Mutational analysis of an antibody Fv modelled against a Flavobacterium DUF1573 protein

The target was a DUF1573 domain-containing protein from Flavobacterium, and the sequence used may represent a single domain of it. Its binding site consisted mainly of loops, with a few adjoining strand residues. All structures and binding outcomes described here were predicted by computation, and none was measured.

Target sequence: MNFAQSGAKIEFLNKDNTIDFGTIFKEKDSGIRFFEFRNTGDLPLIISNVQSTCSCMVFSKPTEPILPGKTGKIEVKYNLTQGTIRKTITVESNAINYDNGKIPLKVKGEVIK

Starting Fv, heavy and light variable domains: VH: QVQLVQSGAEVKKPGSSVKVSCKASGGNINDYIISWVRQAPGQGLEWMGWIIAIFGLTNYAQKFQGRVIITADESSNTAYMELNSLKSEDTAVYYCAKSRIRLVNDDYLYFDYYFDIWGQGTMVTVSS VL: DIVLTQTPLSLPVSLGDQASISCRSSQSLSSSIFGNNLHWYLQKPGQSPKLLIYKVSNRFSGVPDRFSGSGSGTDFTLKISRVEAEDLGVYFCSQISLSFVYTFGAGTKLELK

The two are predicted to dock like this:
Amino acid sequence: MNFAQSGAKIEFLNKDNTIDFGTIFKEKDSGIRFFEFRNTGDLPLIISNVQSTCSCMVFSKPTEPILPGKTGKIEVKYNLTQGTIRKTITVESNAINYDNGKIPLKVKGEVIK
Amino acid sequence: QVQLVQSGAEVKKPGSSVKVSCKASGGNINDYIISWVRQAPGQGLEWMGWIIAIFGLTNYAQKFQGRVIITADESSNTAYMELNSLKSEDTAVYYCAKSRIRLVNDDYLYFDYYFDIWGQGTMVTVSS
Amino acid sequence: DIVLTQTPLSLPVSLGDQASISCRSSQSLSSSIFGNNLHWYLQKPGQSPKLLIYKVSNRFSGVPDRFSGSGSGTDFTLKISRVEAEDLGVYFCSQISLSFVYTFGAGTKLELK
């Protein structure tokens, strides 16, 4: 039923597709972390969008295609407010190893003061 | 002054194969993506596939998957398109066309997503 | 594959007329990392296609300023302010998808009445 397919594929290097901020102090942490990934496919990988349902994060993503075998990163800047971090990020891509090229990522942690 | 010069017209029988060449002059083929586009008589343009010459990395239109092979040879500065199992409906003019490519940081491609230079075309006639 | 629908398929004109050609895409082109990656080519009788307009509105080198392109999303237009004899031929729009697949519109033949 399935043919061998040429295409981009994405694998994130972060354990369980998660950034864990741990316990951090609001005034001592930048709120900046990176999701690192590799293109494990045989065509260039495009990150077309990175989003979440909250306005608590700002993202920076590669603007150019990533070659087969090469790596890239997505910067997450979390607007730190006291309390629990538990959010889902959706990465949109041309990767063929995820349904519709959409990858769920997680951020978790705890912000003190 | 980059030019793309293609091989001459060919007449083929159904079931055979054709291999069309596209030689770059005035530039280095490793700086290009070479696409192949065909045009049946009186018809529009149909993209067949491309090669990123420096890496030999190819992508084919689904319609041609399994029948088309696109290659590049750095030493002759030439790209090739081979179309197998020819049918009468493959009668067309076959063009090569280029887009510019630039490697950024060894990790990223920057390339133009349009064809700035086209070859003169190669007529391939498939008749029984 | 993204389908590009050109209208009209034939456009009879008199020299000096204004001409307008439409290209409509089956999907929005504005949400791609490529941006609005809609391009126009002119194929004069007996010749190879030649680039006319790239990225919606940018005239390629040597293209007269009577040619202009506009549009976004799914709807794109090529205009010729005063048709000259050298403008006769077939106009094609094209785009590249996130899977690096190119498609062309069916073409619009600009011809004398």

Residues are numbered sequentially along each chain, without an antibody numbering scheme. Binder residues are marked heavy or light, and all others belong to the target.

In the starting model, heavy CDR-H3 ran alongside the target segment from Pro62 to Lys70, CDR-H2 touched Leu43, Pro44, Leu67 and Pro68, and light CDR-L1 and CDR-L3 converged on Ile46. Each variant was built on and compared with the best design so far, termed the template.

With the starting template as the baseline, serine in place of heavy Tyr110, lysine in place of light Gly35, glycine in place of light Ser99 and proline in place of light Val101 together lowered predicted affinity sharply. No reliable binding pose emerged. Only heavy Tyr110 had made a steady contact, against Glu64. Loss of its ring or altered backbone flexibility in the light loops could have been responsible, but the mutations could not be separated.

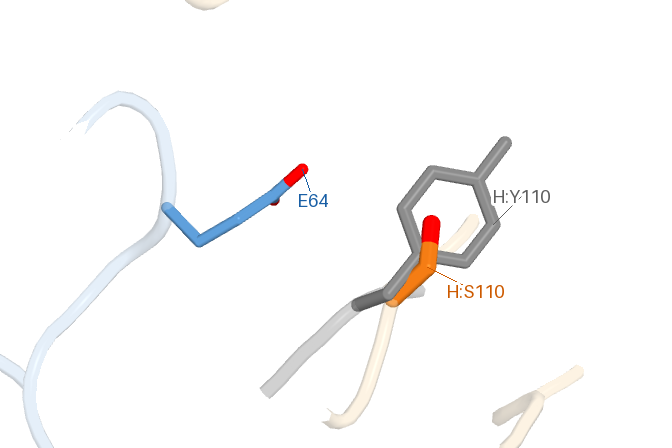
Serine in place of heavy Tyr110 near Glu64, overlaid on the template's pose, with the old side chain gray, the new one orange and target residues blue. The close-ups each come from a single predicted structure, whose polar contacts are dashed; the description keeps to bonds found in a majority of the models.

Versus the template, the variant with glutamine in place of heavy Tyr108 was predicted to be the stronger binder. In CDR-H3, the tyrosine had rested against Pro62, Glu64 and Ile66. Glutamine gave up Pro62, kept the other contacts and formed a hydrogen bond to the Glu64 backbone. A flexible amide able to reach the main chain apparently suited this loop better than a bulky ring. This variant became the template.

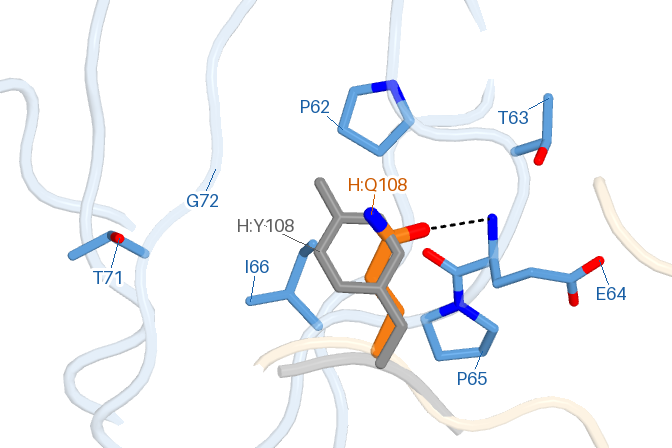
Glutamine in place of heavy Tyr108, beside the target segment from Pro62 to Ile66.

The variant with asparagine in place of heavy Asp107 and tyrosine in place of light Ser99 was modelled as a stronger binder than the template. Asparagine retained the aspartate's main-chain hydrogen bond with Leu67 and its packing against Lys70, and added a hydrogen bond to the Thr71 backbone, plausibly because an amide can donate where a carboxylate cannot. In CDR-L3, light Ser99 had only grazed Leu43, whereas tyrosine lay against Asn94. Either gain could have mattered, and both mutations were carried forward.

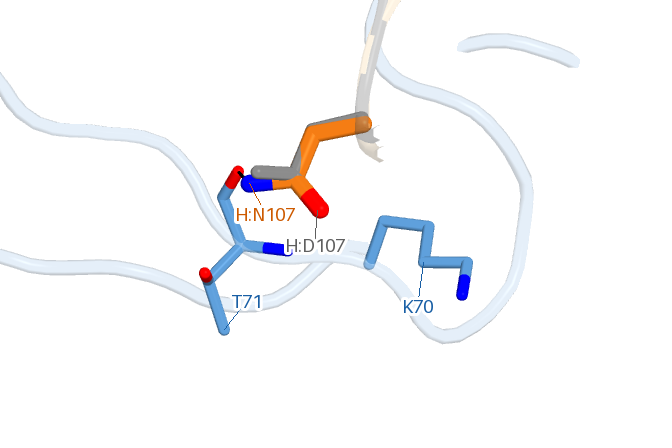
Asparagine in place of heavy Asp107, with Lys70 and Thr71.

The predicted consequence of asparagine in place of heavy Thr58 and glutamate in place of light Tyr99 was weakened binding. Heavy position 58 only brushed Leu43 with either residue. Glutamate lost the tyrosine's packing on Asn94 and made just a marginal contact with Leu43. That loss seemed the likelier cause, and a contact gained between heavy Leu57 and Pro44 did not make up for it.

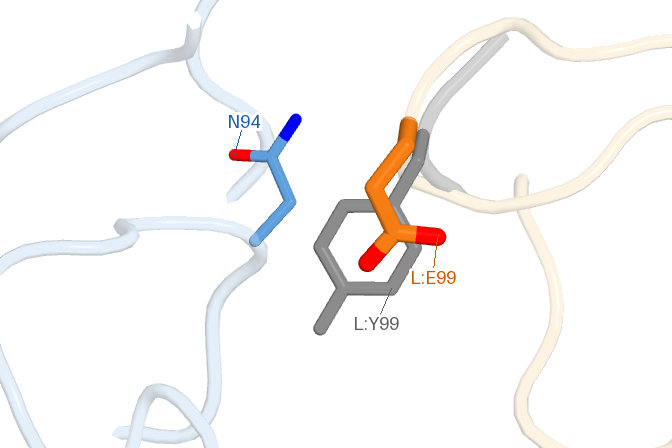
Glutamate in place of light Tyr99, with Asn94.

Once glycine stood in place of heavy Leu109, leucine in place of light Phe34, isoleucine in place of light Leu98 and leucine in place of light Tyr99, predicted affinity was lower. Glycine kept the main-chain hydrogen bond with Pro65 but had no side chain to cover Leu67. Light Leu34 still met Ile46. Light Ile98 kept its backbone hydrogen bond to Asn94 and packed there, leaving Ile46 and Ser48, while light Leu99 lost Asn94. The scattered loss of packing probably outweighed new contacts, including those of heavy Phe111 with Pro44 and Pro65.

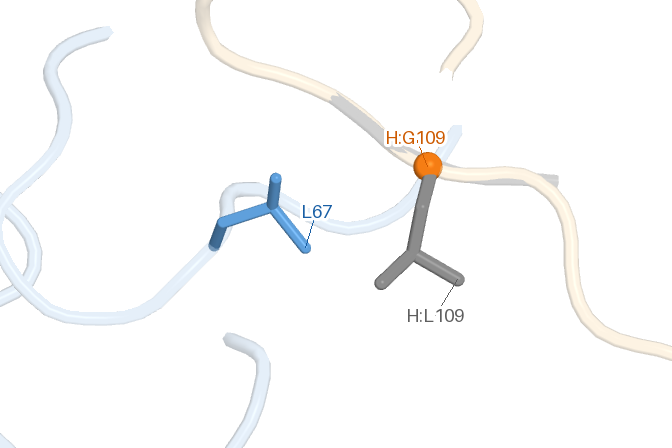
Glycine in place of heavy Leu109, with Leu67.

Against the template baseline, asparagine in place of heavy Phe55, histidine in place of heavy Asn59, phenylalanine in place of heavy Tyr110 and methionine in place of light Phe34 kept predicted affinity about level. Heavy position 55 lost Leu67 and heavy position 110 drew back from Glu64. Histidine preserved the Leu43 contact, methionine preserved that with Ile46, and heavy Leu57 gained Pro44. The heavy Phe55 ring thus appeared dispensable, unless another change compensated. The template was retained.

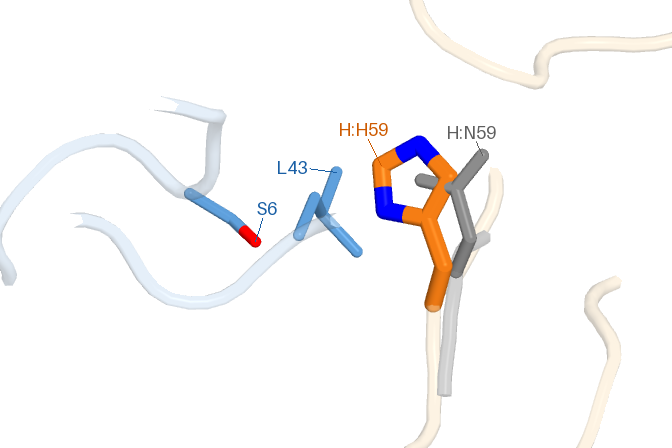
Histidine in place of heavy Asn59, with Ser6 and Leu43.

The variant with aspartate in place of heavy Tyr110, leucine in place of light Ile33, tyrosine in place of light Phe34 and proline in place of light Phe100 was probably a much weaker binder than the template, according to the model. It could not be placed on the target with confidence. The original residues had covered Glu64 from the heavy side and Pro44, Ile46, Thr63 and Pro65 from the light side. An acid beside Glu64 and removal of the light Phe100 ring were both plausible causes, though neither was isolated here.

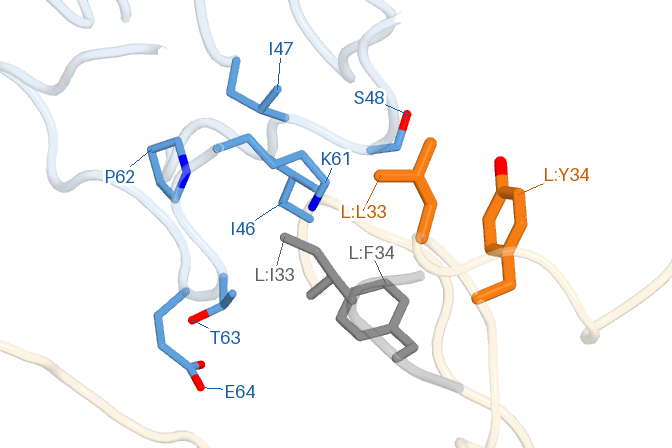
Leucine in place of light Ile33 and tyrosine in place of light Phe34, overlaid on the template's pose near Ile46, Ser48 and Thr63.

The variant with lysine in place of heavy Thr58, tryptophan in place of heavy Tyr110, phenylalanine in place of heavy Tyr113 and asparagine in place of light Tyr99 was computed to be a weaker binder than the template. Heavy position 58 stayed peripheral, tryptophan still lay against Glu64, and heavy position 113 lost a faint contact with Pro65. Light Asn99 only skimmed Leu43 and Asn94, although heavy Phe111 gained Pro44 and Pro65. As with glutamate and leucine, replacing light Tyr99 coincided with the decline, suggesting that its ring was useful against Asn94.

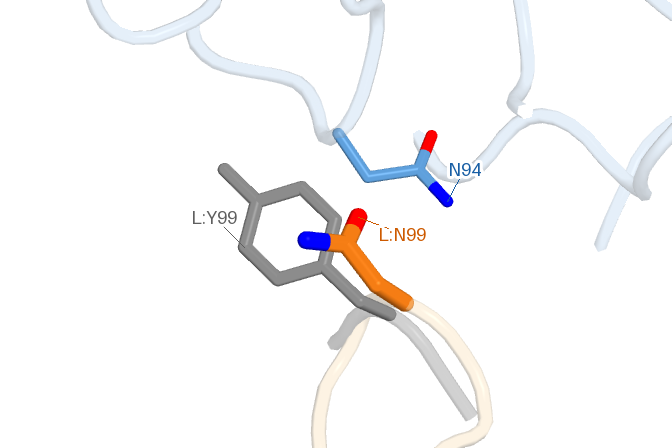
Asparagine in place of light Tyr99, with Asn94.

The expected consequence of lysine in place of light Phe100 was greatly weakened binding, and no dependable pose was found. This CDR-L3 phenylalanine had sat on a nonpolar patch formed by Pro44, Ile46 and Pro65. Lysine probably failed both to fill that space and to find a partner for its charge. As the sole mutation, it identified the position as critical in the model.

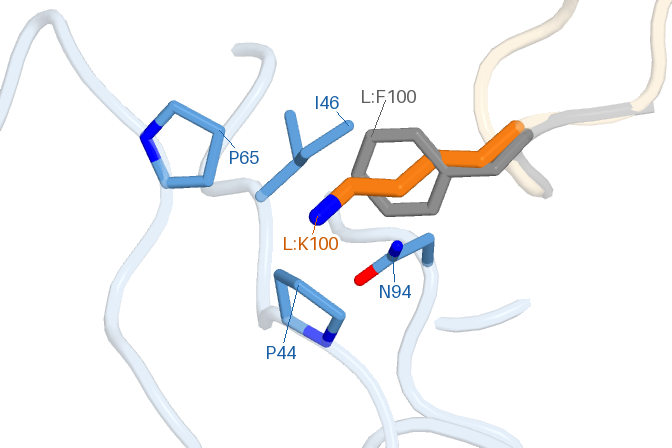
Lysine in place of light Phe100, overlaid on the template's pose with Pro44, Ile46, Pro65 and Asn94.

With tyrosine in place of heavy Asn107, isoleucine in place of heavy Leu109, phenylalanine in place of heavy Tyr110 and serine in place of light Leu98, modelled affinity was lower. Heavy Tyr107 kept its bond with Leu67 and packed against Ile66 and Lys70, but lost the hydrogen bond to Thr71. Heavy Ile109 and Phe110 preserved the earlier contacts, with isoleucine adding Pro44. Light Ser98 still bonded to Asn94 but no longer covered Ile46 or Ser48, although light Ile33 now reached the latter. The losses at heavy 107 and light 98 were the likeliest explanations.

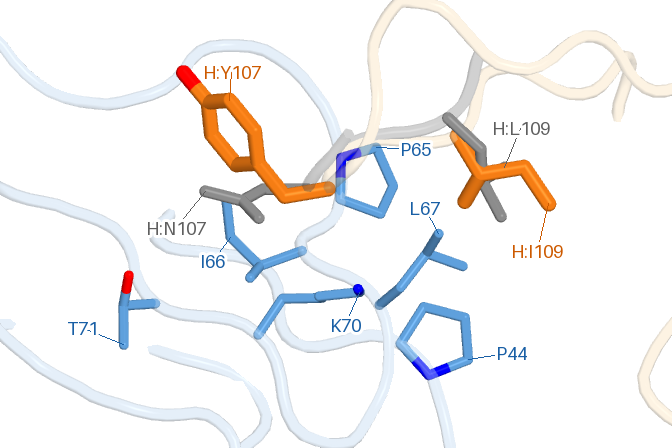
Tyrosine in place of heavy Asn107 and isoleucine in place of heavy Leu109, with Pro44, Pro65 to Leu67, Lys70 and Thr71.

Taking the template as the baseline, isoleucine in place of heavy Thr58, lysine in place of heavy Arg102, glutamate in place of heavy Asp106 and tryptophan in place of light Ile33 raised predicted affinity. The mutated heavy positions had little or no target contact before or after, though nearby heavy Leu57 gained Pro44. In CDR-L1, light Ile33 had touched Ile46 and Thr63, and tryptophan extended this to Ser48, Glu64 and Pro65. Its broad ring bridged neighboring target segments and was the most plausible source of the gain, without being tested alone. All four mutations entered the template.

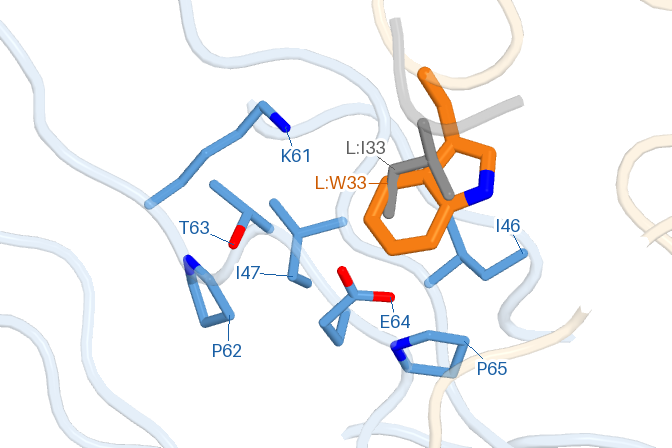
Tryptophan in place of light Ile33, with Ile46, Ile47 and Lys61 to Pro65.

Versus the new template, the variant with aspartate in place of heavy Asn107 and isoleucine in place of light Trp33 was predicted to be the weaker binder. Both mutations restored starting residues. Aspartate lost the hydrogen bond to Thr71, and isoleucine retreated to Ile46 and Thr63. This supported the joint value of the amide and the large ring without showing which mattered more.

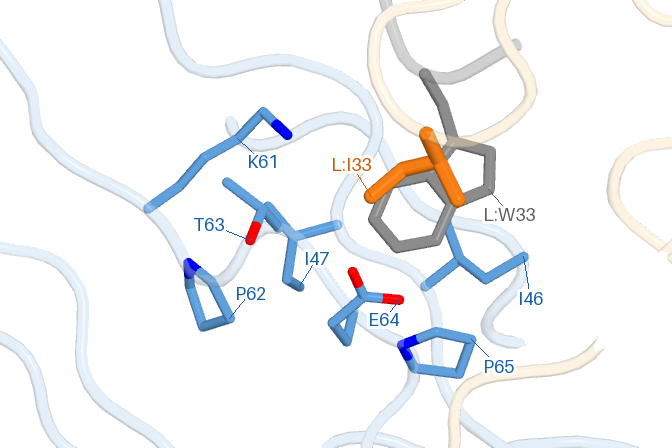
Isoleucine in place of light Trp33, with Ile46, Ile47 and Lys61 to Pro65.

The variant with tyrosine in place of light Trp33 was essentially no different from the template in predicted binding. Tyrosine gave up Thr63 and Glu64 but held Ile46, Ser48 and Pro65, and heavy Gln108 gained a contact with Pro65. Either aromatic residue therefore seemed adequate, perhaps because both reached Ser48 and Pro65. The template kept its tryptophan.

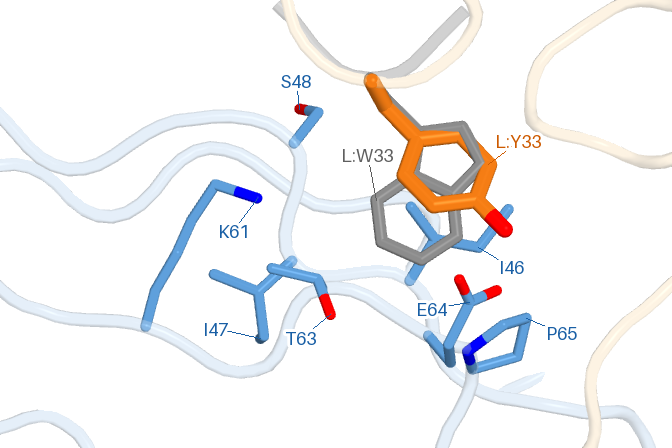
Tyrosine in place of light Trp33, with Ile46, Ser48 and Thr63 to Pro65.

The computed consequence of leucine in place of heavy Asn107 and tyrosine in place of heavy Gln108 was severely weakened binding. Leucine lost Lys70 and the hydrogen bonds to Leu67 and Thr71, merely grazing Pro65. Tyrosine still met Glu64 but lost the bond to its backbone and the contact with Ile66. The disappearance of even the main-chain bond to Leu67 suggested that this part of CDR-H3 had shifted once both amides were removed.

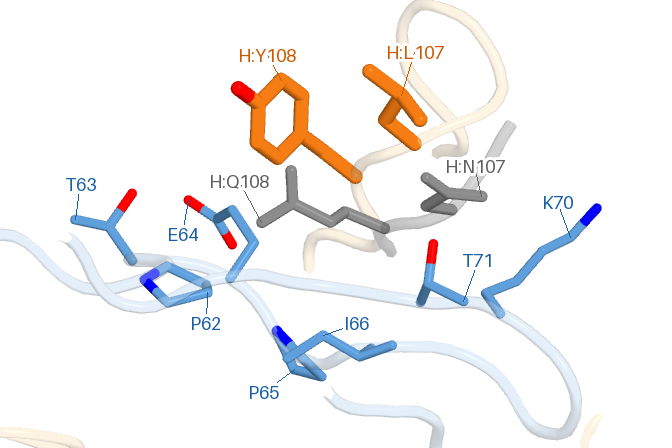
Leucine in place of heavy Asn107 and tyrosine in place of heavy Gln108, with Pro62 to Ile66, Lys70 and Thr71.

Once valine stood in place of heavy Asn59, expected affinity was lower. Both side chains packed against Leu43 from CDR-H2, so the contacts did not explain the result. Histidine had been tolerated there alongside other mutations, leaving open a preference for polarity or against branching near the backbone. The template was retained.

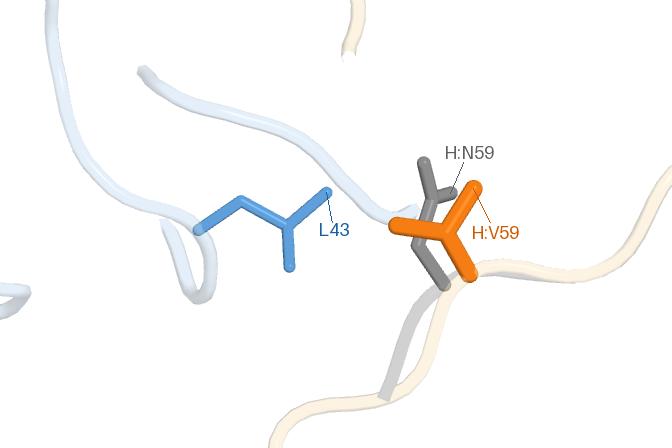
Valine in place of heavy Asn59, with Leu43.

The best design overall carried heavy Ile58, Lys102, Glu106, Asn107 and Gln108 with light Trp33 and Tyr99. Its interface was modelled with confidence, and it was predicted to bind far better than the starting Fv.

Final sequence: VH: QVQLVQSGAEVKKPGSSVKVSCKASGGNINDYIISWVRQAPGQGLEWMGWIIAIFGLINYAQKFQGRVIITADESSNTAYMELNSLKSEDTAVYYCAKSRIKLVNENQLYFDYYFDIWGQGTMVTVSS VL: DIVLTQTPLSLPVSLGDQASISCRSSQSLSSSWFGNNLHWYLQKPGQSPKLLIYKVSNRFSGVPDRFSGSGSGTDFTLKISRVEAEDLGVYFCSQISLYFVYTFGAGTKLELK

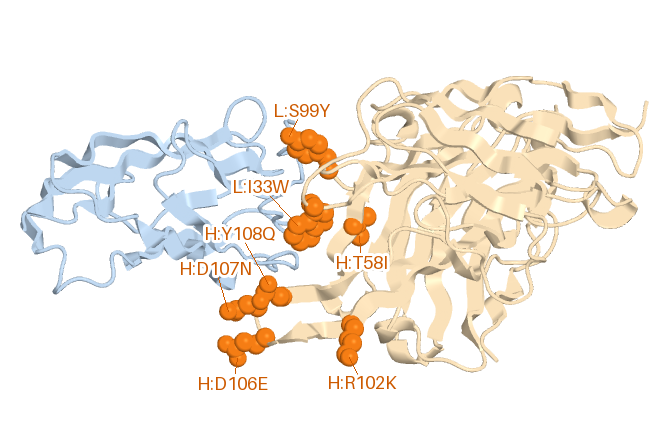
The final complex, with the target pale blue, the binder pale orange and side chains that differ from the start as orange spheres.

Overall, the predictions favored a binder that hydrogen-bonded to the target backbone between Glu64 and Thr71 while covering the nonpolar surface around Pro44, Ile46 and Pro65. On the heavy chain, this meant amides at positions 107 and 108, directed at Thr71 and Glu64, a branched nonpolar residue at 109 against Leu67, and probably an aromatic residue at 110. On the light chain, it meant phenylalanine at 100 over Pro44 and Ile46, tryptophan or tyrosine at 33, leucine at 98 against Ile46 and Ser48, and tyrosine at 99 against Asn94. Lysine at light 100, valine at heavy 59 and a return to tyrosine at heavy 108 were individually disfavored. Evidence from combined mutations also argued against removing the heavy 107 amide, trimming the side chains at heavy 109 or light 98 and 99, and placing serine or aspartate at heavy 110.